# Redesigning an antibody Fv against a DUF2732 domain-containing protein

The target was a DUF2732 domain-containing protein from Photobacterium.

Target sequence: MSSVNKSFNQADGLRSLMKRHECKENVKTHQSMIRLAIVTGQYHEVDPLMDLLEQAQLELESTYFQ

Starting Fv, with VH and VL each numbered sequentially: VH: QVQLQESGPGLVKPSETLSLTCTVSGGSGDISKLQWGWIRQPPGKGLEWIGSIRGGESTNYNPSLKSRVTISVDTSKNQFSLKMNSMTAADTAVYYCARITRFNDIDDDDKIQSVFRYWGQGTLVTVSS VL: QSALTQPPSVSGAPGQRVAISCTGSSANIGGSGGVHWYQQLPRTAPKLLIYGASIRRSGVPDRFSGSQSGTSASLVITGLQPEDEADYFCQSLDSSTGEYVFGTGTKVTVL

A model of the two together, with the target as the first chain:
């Protein structure tokens, strides 16, 4: 593989790991928002936040199939 | 709004194969990356999980039905399907398709739970004996 | 594979309180599978009512509430209304096998 091709492959690998990290943090953020809504009595917010959590989890899962 | 609709024959002869399709509309994203299930309910009775598929390929089936069940996804048609071989009168039921949604338990975010969040209307399949 | 146990029926007059029990095991409700509740109105599909033991889905009145203790769960309806007449099913997951399990179902009758 040429040095140019190696550089592209290395950059793609780093980009994938960064994306996975971002997705992991996004899942944690939505989990924290749900717990906060419960603790503060904002129960009407919990179900809509669960929809967002599902989407974050699906995005994270997709980073393992690249 | 995600919507699911079952389609297929309402009448199946004994020993034949049931083939049902669930058409998914109103959602976004690649249905081959989502999680889907089939559930049935004999008339006047309870709900029985048939099987599920995740990521378009990872299947899990009710052990009592596993030998004759196949679930698959067709991304190009936004559909997933149920095939059940060797039908008998005992298989007469309303068949539902559903989207399975995962979430973290409120009290323990390491516990992932799953629910059938969106359901089709159901389709009655009668196996004439 | 074994179903979660629910009473076959409960009844109450409008405005009263009814409770529906759901009994499982350490493999499902008592483990990581949790407990979730579905309402099935006559001749309709089930719909998700409460999940994670106690979270009401959007649009579900606050007279519906859920709880879990150990391997058992409860769905409570206060201020019972005629439109609450339906079948109610609990559901869990055996986390070791990936098998979904439903309760036996409870018919709520409004007198």
């Amino acid at each position: 593989m040429s040095s140019v091709n190696k550089s592209f492959n290395q950059a793609d690998g780093l980009r994938s790991l960064m994306k996975r990290h971002e997705c992991k943090e996004n899942v944690k953020t939505h989990q924290s928002m749900i717990r906060l809504a419960i603790v503060t009595g904002q129960y009407h917010e919990v179900d809509p936040l669960m929809d967002l959590l599902e989407q974050a989890q699906l995005e994270l899962e997709s980073t393992y199939f690249q | 709004q995600v919507q699911l609709q079952e389609s297929g024959p309402g009448l199946v002869k004994p020993s034949e194969t049931l083939s049902l399709t669930c058409t998914v509309s109103g959602g976004s994203g690649d249905i081959s990356k989502l999680q889907w299930g089939w559930i049935r309910q004999p008339p006047g009775k309870g709900l029985e999980w048939i099987g599920s598929i995740r990521g378009g390929e990872s299947t899990n089936y009710n052990p009592s039905l596993k030998s004759r069940v196949t679930i698959s996804v067709d991304t190009s048609k936004n559909q997933f399907s149920l095939k059940m071989n060797s039908m008998t009168a005992a298989d007469t039921a309303v068949y539902y398709c559903a989207r399975i949604t995962r979430f973290n338990d409120i009290d323990d975010d390491d516990k992932i739970q799953s629910v059938f969040r969106y359901w089709g209307q159901g389709t009655l399949v009668t196996v004439s004996s | 594979q074994s179903a979660l146990t629910q009473p076959p029926s409960v009844s109450g007059a409008p405005g009263q309180r009814v409770a529906i029990s759901c009994t499982g095991s350490s493999a499902n409700i008592g483990g990581s599978g949790g407990v979730h509740w579905y309402q099935q109105l006559p001749r309709t599909a089930p719909k998700l009512l409460i999940y994670g033991a106690s979270i009401r889905r959007s649009g579900v009145p606050d007279r519906f509430s859920g709880s879990q203790s150990g391997t058992s769960a409860s769905l409570v309806i206060t201020g019972l209304q005629p439109e609450d007449e339906a079948d109610y099913f609990c559901q869990s997951l055996d986390s070791s096998t990936g098998e979904y399990v439903f309760g036996t179902g409870t018919k709520v009758t409004v007198l």

Every structure and outcome here came from computation, and none from measurement.

## Step 1: VH Asn104Ala and Arg117Lys, VL Tyr51Pro and Ser54Gly

We began with four replacements. In VH, Asn104 hydrogen-bonded to target Gln57, and Arg117 formed salt bridges with target Asp47 and Asp51. In VL, Tyr51 hydrogen-bonded to target Asp47 and lay against it and Met50, while Ser54 had no steady partner.

The predicted effect was strongly positive, and this design became the parent, the basis for further replacements. VH Lys117 kept the bridge to target Asp51, bonded to the Asp47 backbone and joined VL Pro51 against target Met50. VH Ala104 and VL Gly54 only grazed the target. New hydrogen bonds linked VH Tyr118 to target Asp51 and VL Arg56 to target Tyr43. Smaller side chains may have let the surfaces settle together, but no single replacement could take the credit.

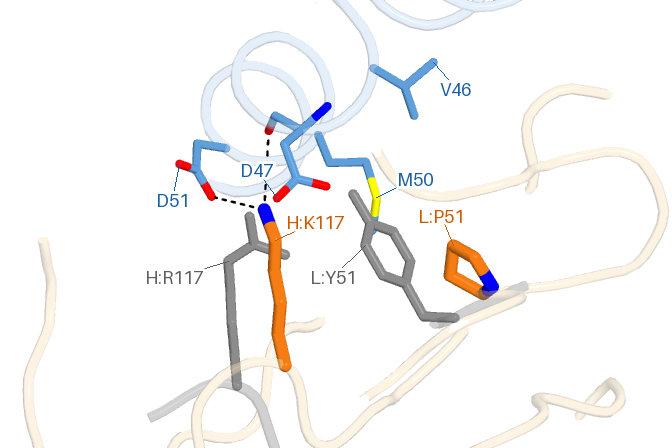
VH Arg117Lys and VL Tyr51Pro, with old side chains gray, new ones orange, and target Val46, Asp47, Met50 and Asp51 blue. The close-ups each come from a single predicted structure, whose polar contacts are dashed; only those that persist from model to model count as bonds in the text.

## Step 2: VH Asp105Asn and Lys117Arg, VL Ile55Arg and Ser58Thr

Here VH Asp105 bonded through its backbone to target Gln31, and VH Lys117 held target Asp47, Met50 and Asp51. VL Ile55 brushed target Ile38 and Val46, while VL Ser58 hydrogen-bonded to the target backbone at Tyr43, His44 and Asp47.

Computed binding went down sharply. The variant could not be placed reliably on the target, so the cause remained open.

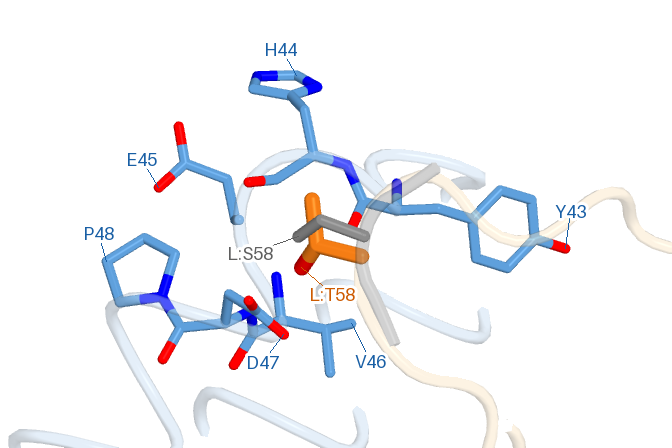
VL Ser58Thr, overlaid on the parent's pose beside target Tyr43 through Pro48.

## Step 3: VH Arg99Ser, VL Arg56Lys

Two arginines came next. VH Arg99 formed a salt bridge with target Glu54, and VL Arg56 rested on target Tyr43 and hydrogen-bonded to it.

The pair was predicted to be harmful. VH Ser99 found no steady contact, and VL Lys56 touched Tyr43 without bonding. VH Tyr118 and VL Ser58 also lost hydrogen bonds, which new contacts from VL Ile55 and Asp62 apparently failed to offset.

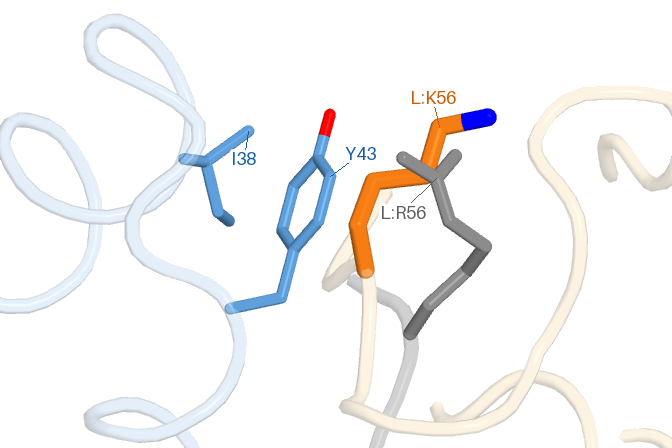
VL Arg56Lys with target Ile38 and Tyr43.

## Step 4: VH Lys117Leu and Tyr118Glu

These neighbors shared a partner, target Asp51: the lysine made a salt bridge and the tyrosine a hydrogen bond.

Predicted affinity was far lower, and no dependable pose emerged. Removing a positive charge and adding a negative one beside an acidic patch plausibly caused repulsion.

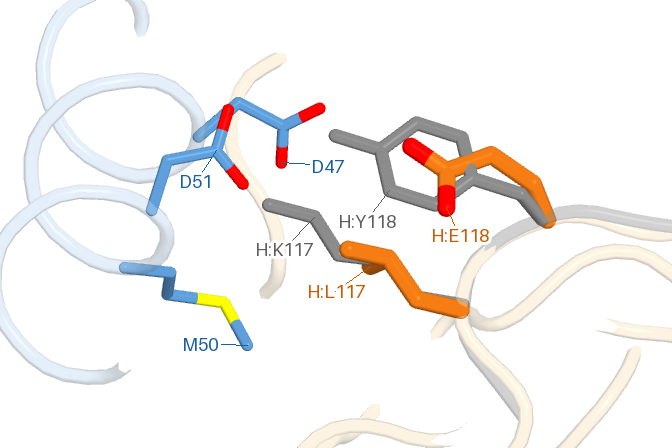
VH Lys117Leu and Tyr118Glu, overlaid on the parent's pose near target Asp47, Met50 and Asp51.

## Step 5: VH Ile100Pro

VH Ile100, early in CDR-H3, made only glancing contact with target Glu54.

Proline there was computed to be highly unfavorable, leaving the pose uncertain. So faint a contact hardly explained the loss. Proline restricts the backbone and lacks an amide hydrogen, so it may have distorted the loop.

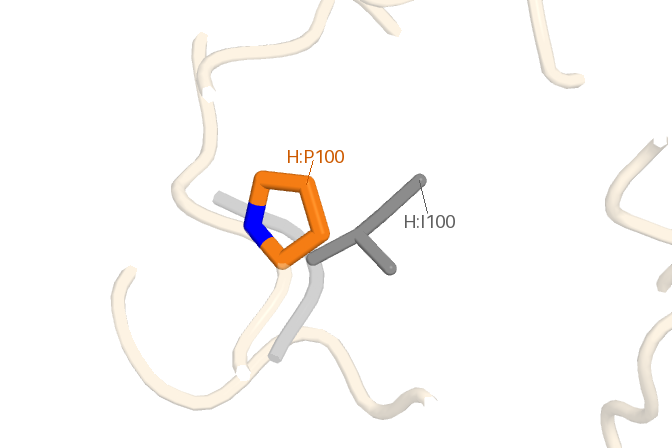
VH Ile100Pro, with no target residue near enough to draw.

## Step 6: VH Asp109Trp and Lys117Phe

Now two charged residues became aromatic. VH Asp109 had skimmed target Val27, Lys28 and Gln31, while VH Lys117 had bridged to target Asp51.

The predicted effect was strongly negative. VH Trp109 lay against target Lys24, and VH Phe117 against target Asp47 and Met50. These contacts probably could not make up for the lysine's polar bonds, although the tryptophan may have shared the blame.

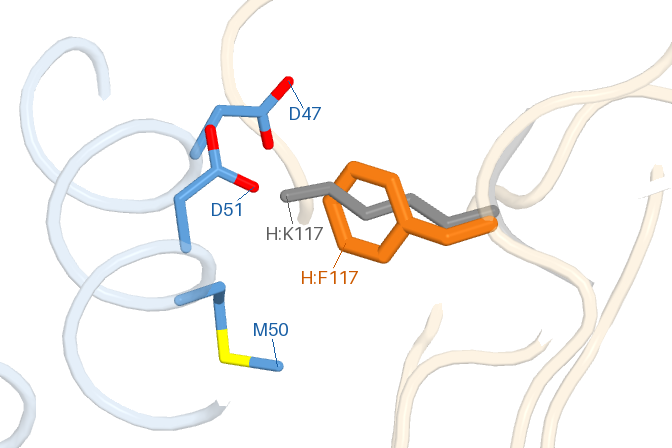
VH Lys117Phe with target Asp47, Met50 and Asp51.

## Step 7: VH Lys117Trp

This time the lysine, with its hold on target Asp47, Met50 and Asp51, was replaced alone.

Computed binding went down. The pose shifted, placing the tryptophan against target Ile38 and Tyr43. VH Tyr118 let go of target Asp51, and VL Pro51 of target Met50. A bulky, neutral ring seemed ill suited to the acidic site the lysine had occupied.

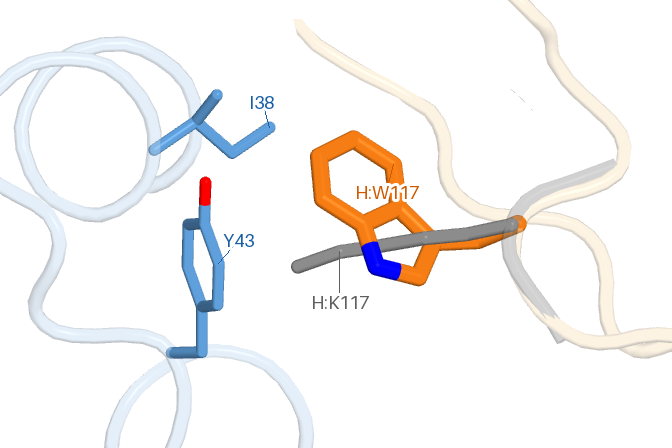
VH Lys117Trp near target Ile38 and Tyr43, with the parent overlaid on the new pose.

## Step 8: VH Ile106Val

VH Ile106 nestled against target Ile34 and Arg35, and its backbone hydrogen-bonded to that arginine.

Trimming one carbon was predicted to be harmful. Valine kept the same contacts, while VH Asp109 gained a bond to target Gln31 and the VL Ser58 backbone lost one to target Asp47. The contacts offered no clear explanation, though valine may have filled the site less snugly.

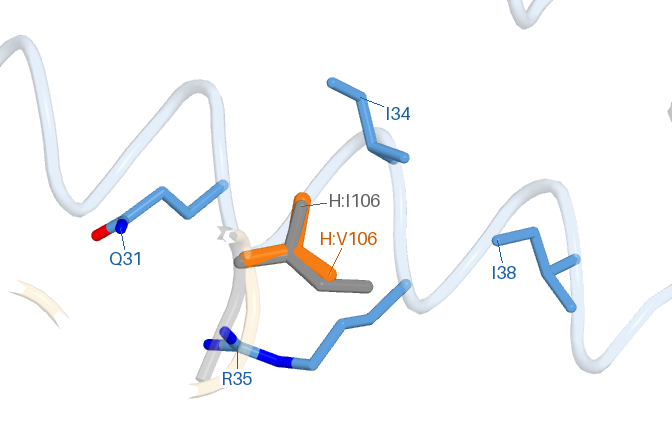
VH Ile106Val among target Gln31, Ile34, Arg35 and Ile38.

## Step 9: VH Thr101Ser, Asp105Thr, Ile106Leu and Lys117Asn

These replacements spanned CDR-H3. There, Thr101 touched target Glu54, Asp105 bonded to target Gln31, Ile106 met target Ile34 and Arg35, and Lys117 paired with target Asp51.

Together they were computed to be very unfavorable. Without a trustworthy pose, the missing positive charge and altered loop packing were only suspects.

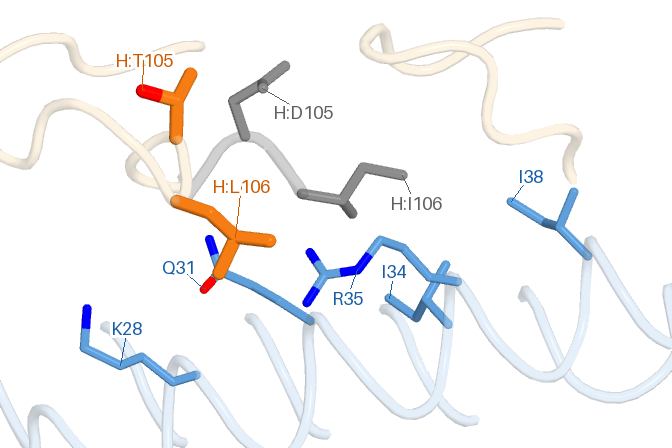
VH Ile106Leu and Asp105Thr, overlaid on the parent's pose near target Gln31, Ile34 and Arg35.

## Step 10: VH Asp109Asn, VL Arg56His

VH Asp109 lay just within reach of target Val27, Lys28 and Gln31, and VL Arg56 bonded to target Tyr43.

The change was predicted to be harmless but brought no clear gain, so the parent stayed. VH Asn109 remained peripheral, VL His56 leaned on Tyr43, and VH Ile106 gained contact with target Gln31. The hydrogen bond to Tyr43 appeared dispensable.

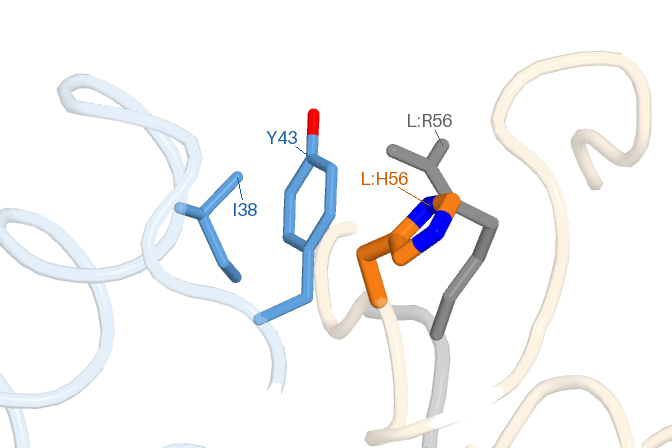
VL Arg56His with target Ile38 and Tyr43.

## Step 11: VH Asp107Phe

VH Asp107 sat near target Arg35 but, despite their opposite charges, scarcely touched it.

With phenylalanine, predicted affinity was higher, and this became the new parent. The ring settled against Arg35. Aromatic faces can pair well with arginine's long side chain and flat, charged tip, which probably offered more than the loosely placed carboxylate had.

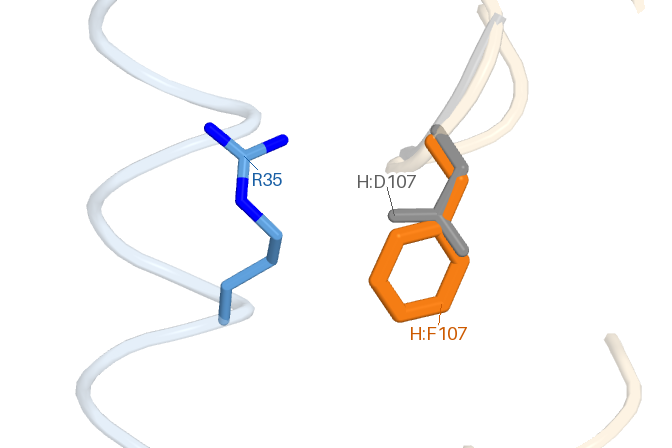
VH Asp107Phe beside target Arg35.

## Step 12: VH Thr101Lys and Asp109Ser, VL Arg56Phe and Ser58His

In VH, Thr101 rested on target Glu54, and Asp109 grazed target Lys28 and Gln31. In VL, Arg56 lay against target Tyr43, and Ser58 bonded to the target backbone nearby.

Computed binding went down steeply. VH Lys101 gained a salt bridge to target Asp51 and VL Phe56 met target Val46, but VH Ser109 and VL His58 made only faint contact. VH Ile106 lost its packing with target Arg35, and VH Lys117 its hold on target Asp47 and Met50. The scattered losses seemingly outweighed the new bridge.

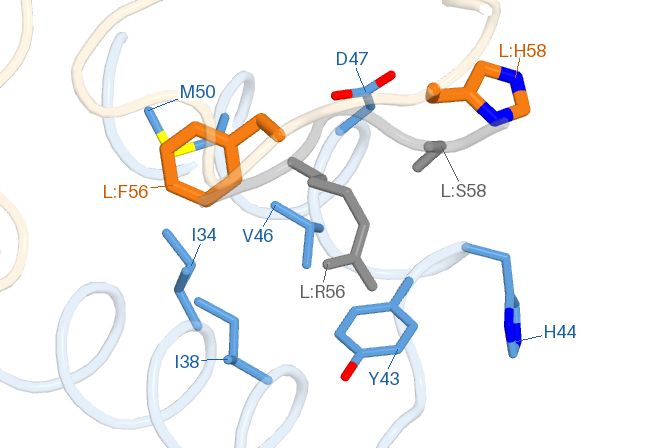
VL Ser58His and Arg56Phe near target Tyr43, His44, Val46 and Asp47.

## Step 13: VH Leu34Gln, VL Arg56Gln

VH Leu34, in CDR-H1, lightly touched target Glu54, Gln55 and Leu58, while VL Arg56 leaned on target Tyr43.

Predicted affinity was essentially unchanged, and the parent was retained. VH Gln34 had no steady partner, and VL Gln56 kept the Tyr43 contact. A new salt bridge from VH Asp109 to target Lys28 may have balanced contacts lost by VL Ser58.

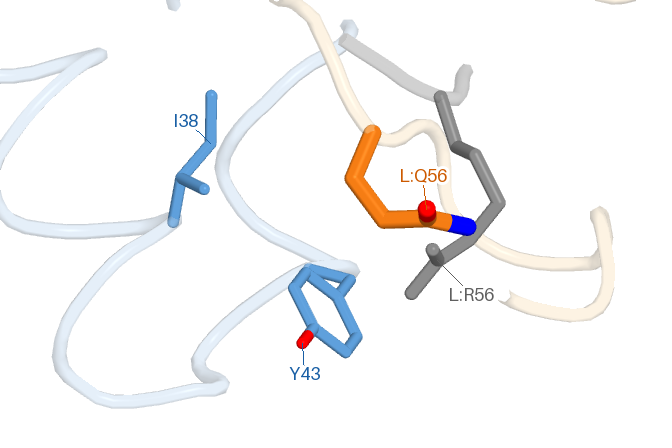
VL Arg56Gln with target Ile38 and Tyr43.

## Step 14: VL Gly54Asn and Ser58Lys

Both positions lay in CDR-L2. VL Gly54 brushed target Ile38, and VL Ser58 hydrogen-bonded to the backbone of target Tyr43, His44 and Asp47.

The pair was predicted to be helpful and was carried into the parent. VL Asn54 made no steady contact, and VL Lys58 kept only its packing and backbone bond with target Asp47. Across the interface, VH Arg102 settled against target Glu61, and VH Phe103 and Lys117 against target Glu54. That lysine now bridged to Glu54 in place of VH Arg99, leaving target Asp47 and Met50. The benefit may therefore have come from reseating CDR-H3.

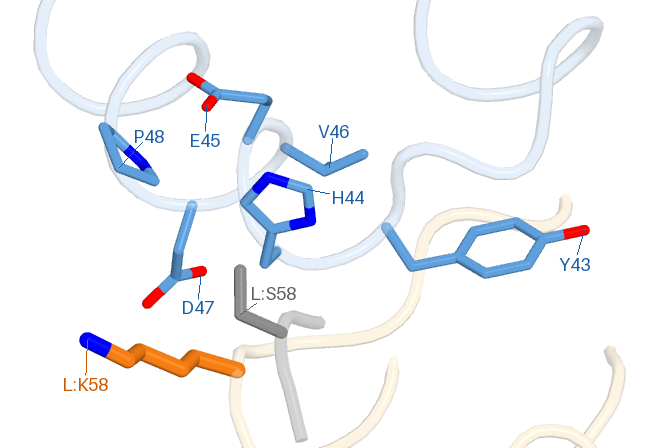
VL Ser58Lys beside target Tyr43 through Pro48.

## Step 15: VH Phe103Tyr, Ile106Met and Lys117Arg, VL Pro51Ile

In VH, Phe103 covered target Met50, Leu53 and Glu54, Ile106 met target Ile34 and Arg35, and Lys117 bridged target Asp51 and Glu54. VL Pro51 just reached target Met50.

The combination had a large negative predicted effect. VH Tyr103 lost contact with target Glu54, and VH Met106 traded packing with target Arg35 for Gln31 and Leu53. VH Arg117 bridged target Asp47 and Asp51, while VL Ile51 stayed marginal. Salt bridges remained available, so the trouble was perhaps the fit of longer or bulkier side chains.

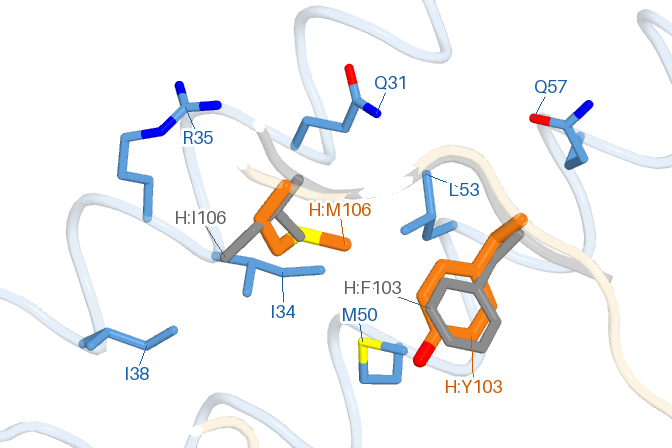
VH Ile106Met and Phe103Tyr near target Gln31, Ile34, Arg35, Met50 and Leu53.

## Step 16: VH Ile112Leu, VL Lys58Ser

VH Ile112 skimmed target Gln57 and Glu61, while VL Lys58 held target Asp47.

Predicted affinity came out much lower. VH Leu112 pressed on target Gln57, and VL Ser58 regained its bonds to the target backbone. Earlier polar contacts of VH Arg99, Lys117 and Tyr118 returned, but the packing recently gained at target Glu54 and Glu61 disappeared. Either replacement could have contributed.

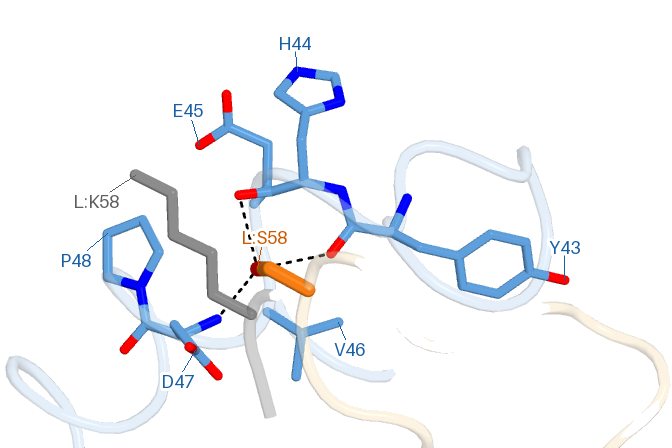
VL Lys58Ser beside target Tyr43 through Pro48.

## Step 17: VL Lys58Ser

Then VL Lys58, which lay against target Asp47 and bonded to it through its backbone, was replaced on its own.

The reversal was computed to be unfavorable. The same polar contacts returned and the same packing vanished, suggesting that lysine favored a better seating of CDR-H3. The larger drop in step 16 implied that VH Ile112Leu had added its own cost.

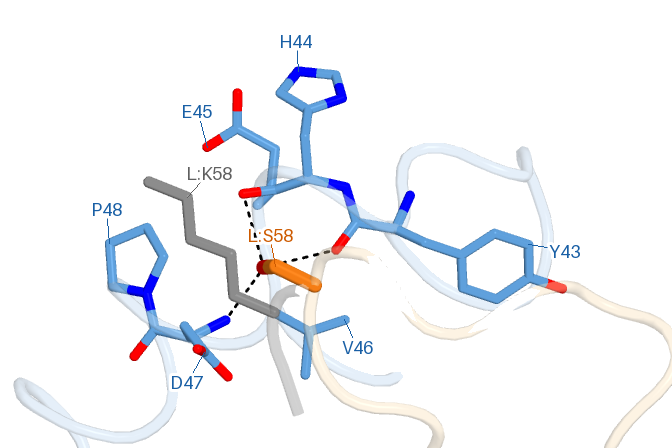
VL Lys58Ser with target Tyr43, His44, Asp47 and their neighbors.

## What this target wants from a binder

The best design came from step 14. Relative to the start, it carried VH Asn104Ala, Asp107Phe and Arg117Lys, with VL Tyr51Pro, Ser54Asn and Ser58Lys. Its predicted affinity was far higher, although the modelled interface was only moderately confident.

Final Fv: VH: QVQLQESGPGLVKPSETLSLTCTVSGGSGDISKLQWGWIRQPPGKGLEWIGSIRGGESTNYNPSLKSRVTISVDTSKNQFSLKMNSMTAADTAVYYCARITRFADIFDDDKIQSVFKYWGQGTLVTVSS VL: QSALTQPPSVSGAPGQRVAISCTGSSANIGGSGGVHWYQQLPRTAPKLLIPGANIRRKGVPDRFSGSQSGTSASLVITGLQPEDEADYFCQSLDSSTGEYVFGTGTKVTVL

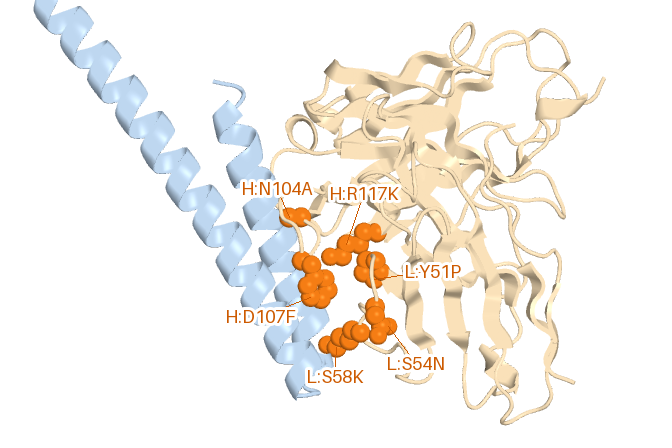
The whole final complex, with the target pale blue, the binder pale orange and side chains that differ from the start as orange spheres.

The predictions favored an interface carried mainly by CDR-H3, with positive charges facing the target's acidic helix: VH Lys117 at target Asp51 and Glu54, and VH Arg102 at target Glu61. Beside them, the small VH Thr101 hydrogen-bonded to target Glu54, and the aromatic VH Phe103 covered target Met50 and Leu53. Around target Ile34 and Arg35, they preferred isoleucine to valine at VH 106, and phenylalanine to aspartate at VH 107.

In CDR-L2, the favored design set VL Ile55 against target Met50, and VL Arg57 and Lys58 against target Asp47. Lysine was preferred at VL 58 despite serine's richer hydrogen bonding. VH 34, VH 109 and VL 56 tolerated some polar replacements.

The predictions argued against proline at VH 100, tryptophan at VH 117 and probably leucine at VH 112. Every variant that gave up VH Lys117 had lower predicted affinity, even with arginine in its place, though only tryptophan was tested alone.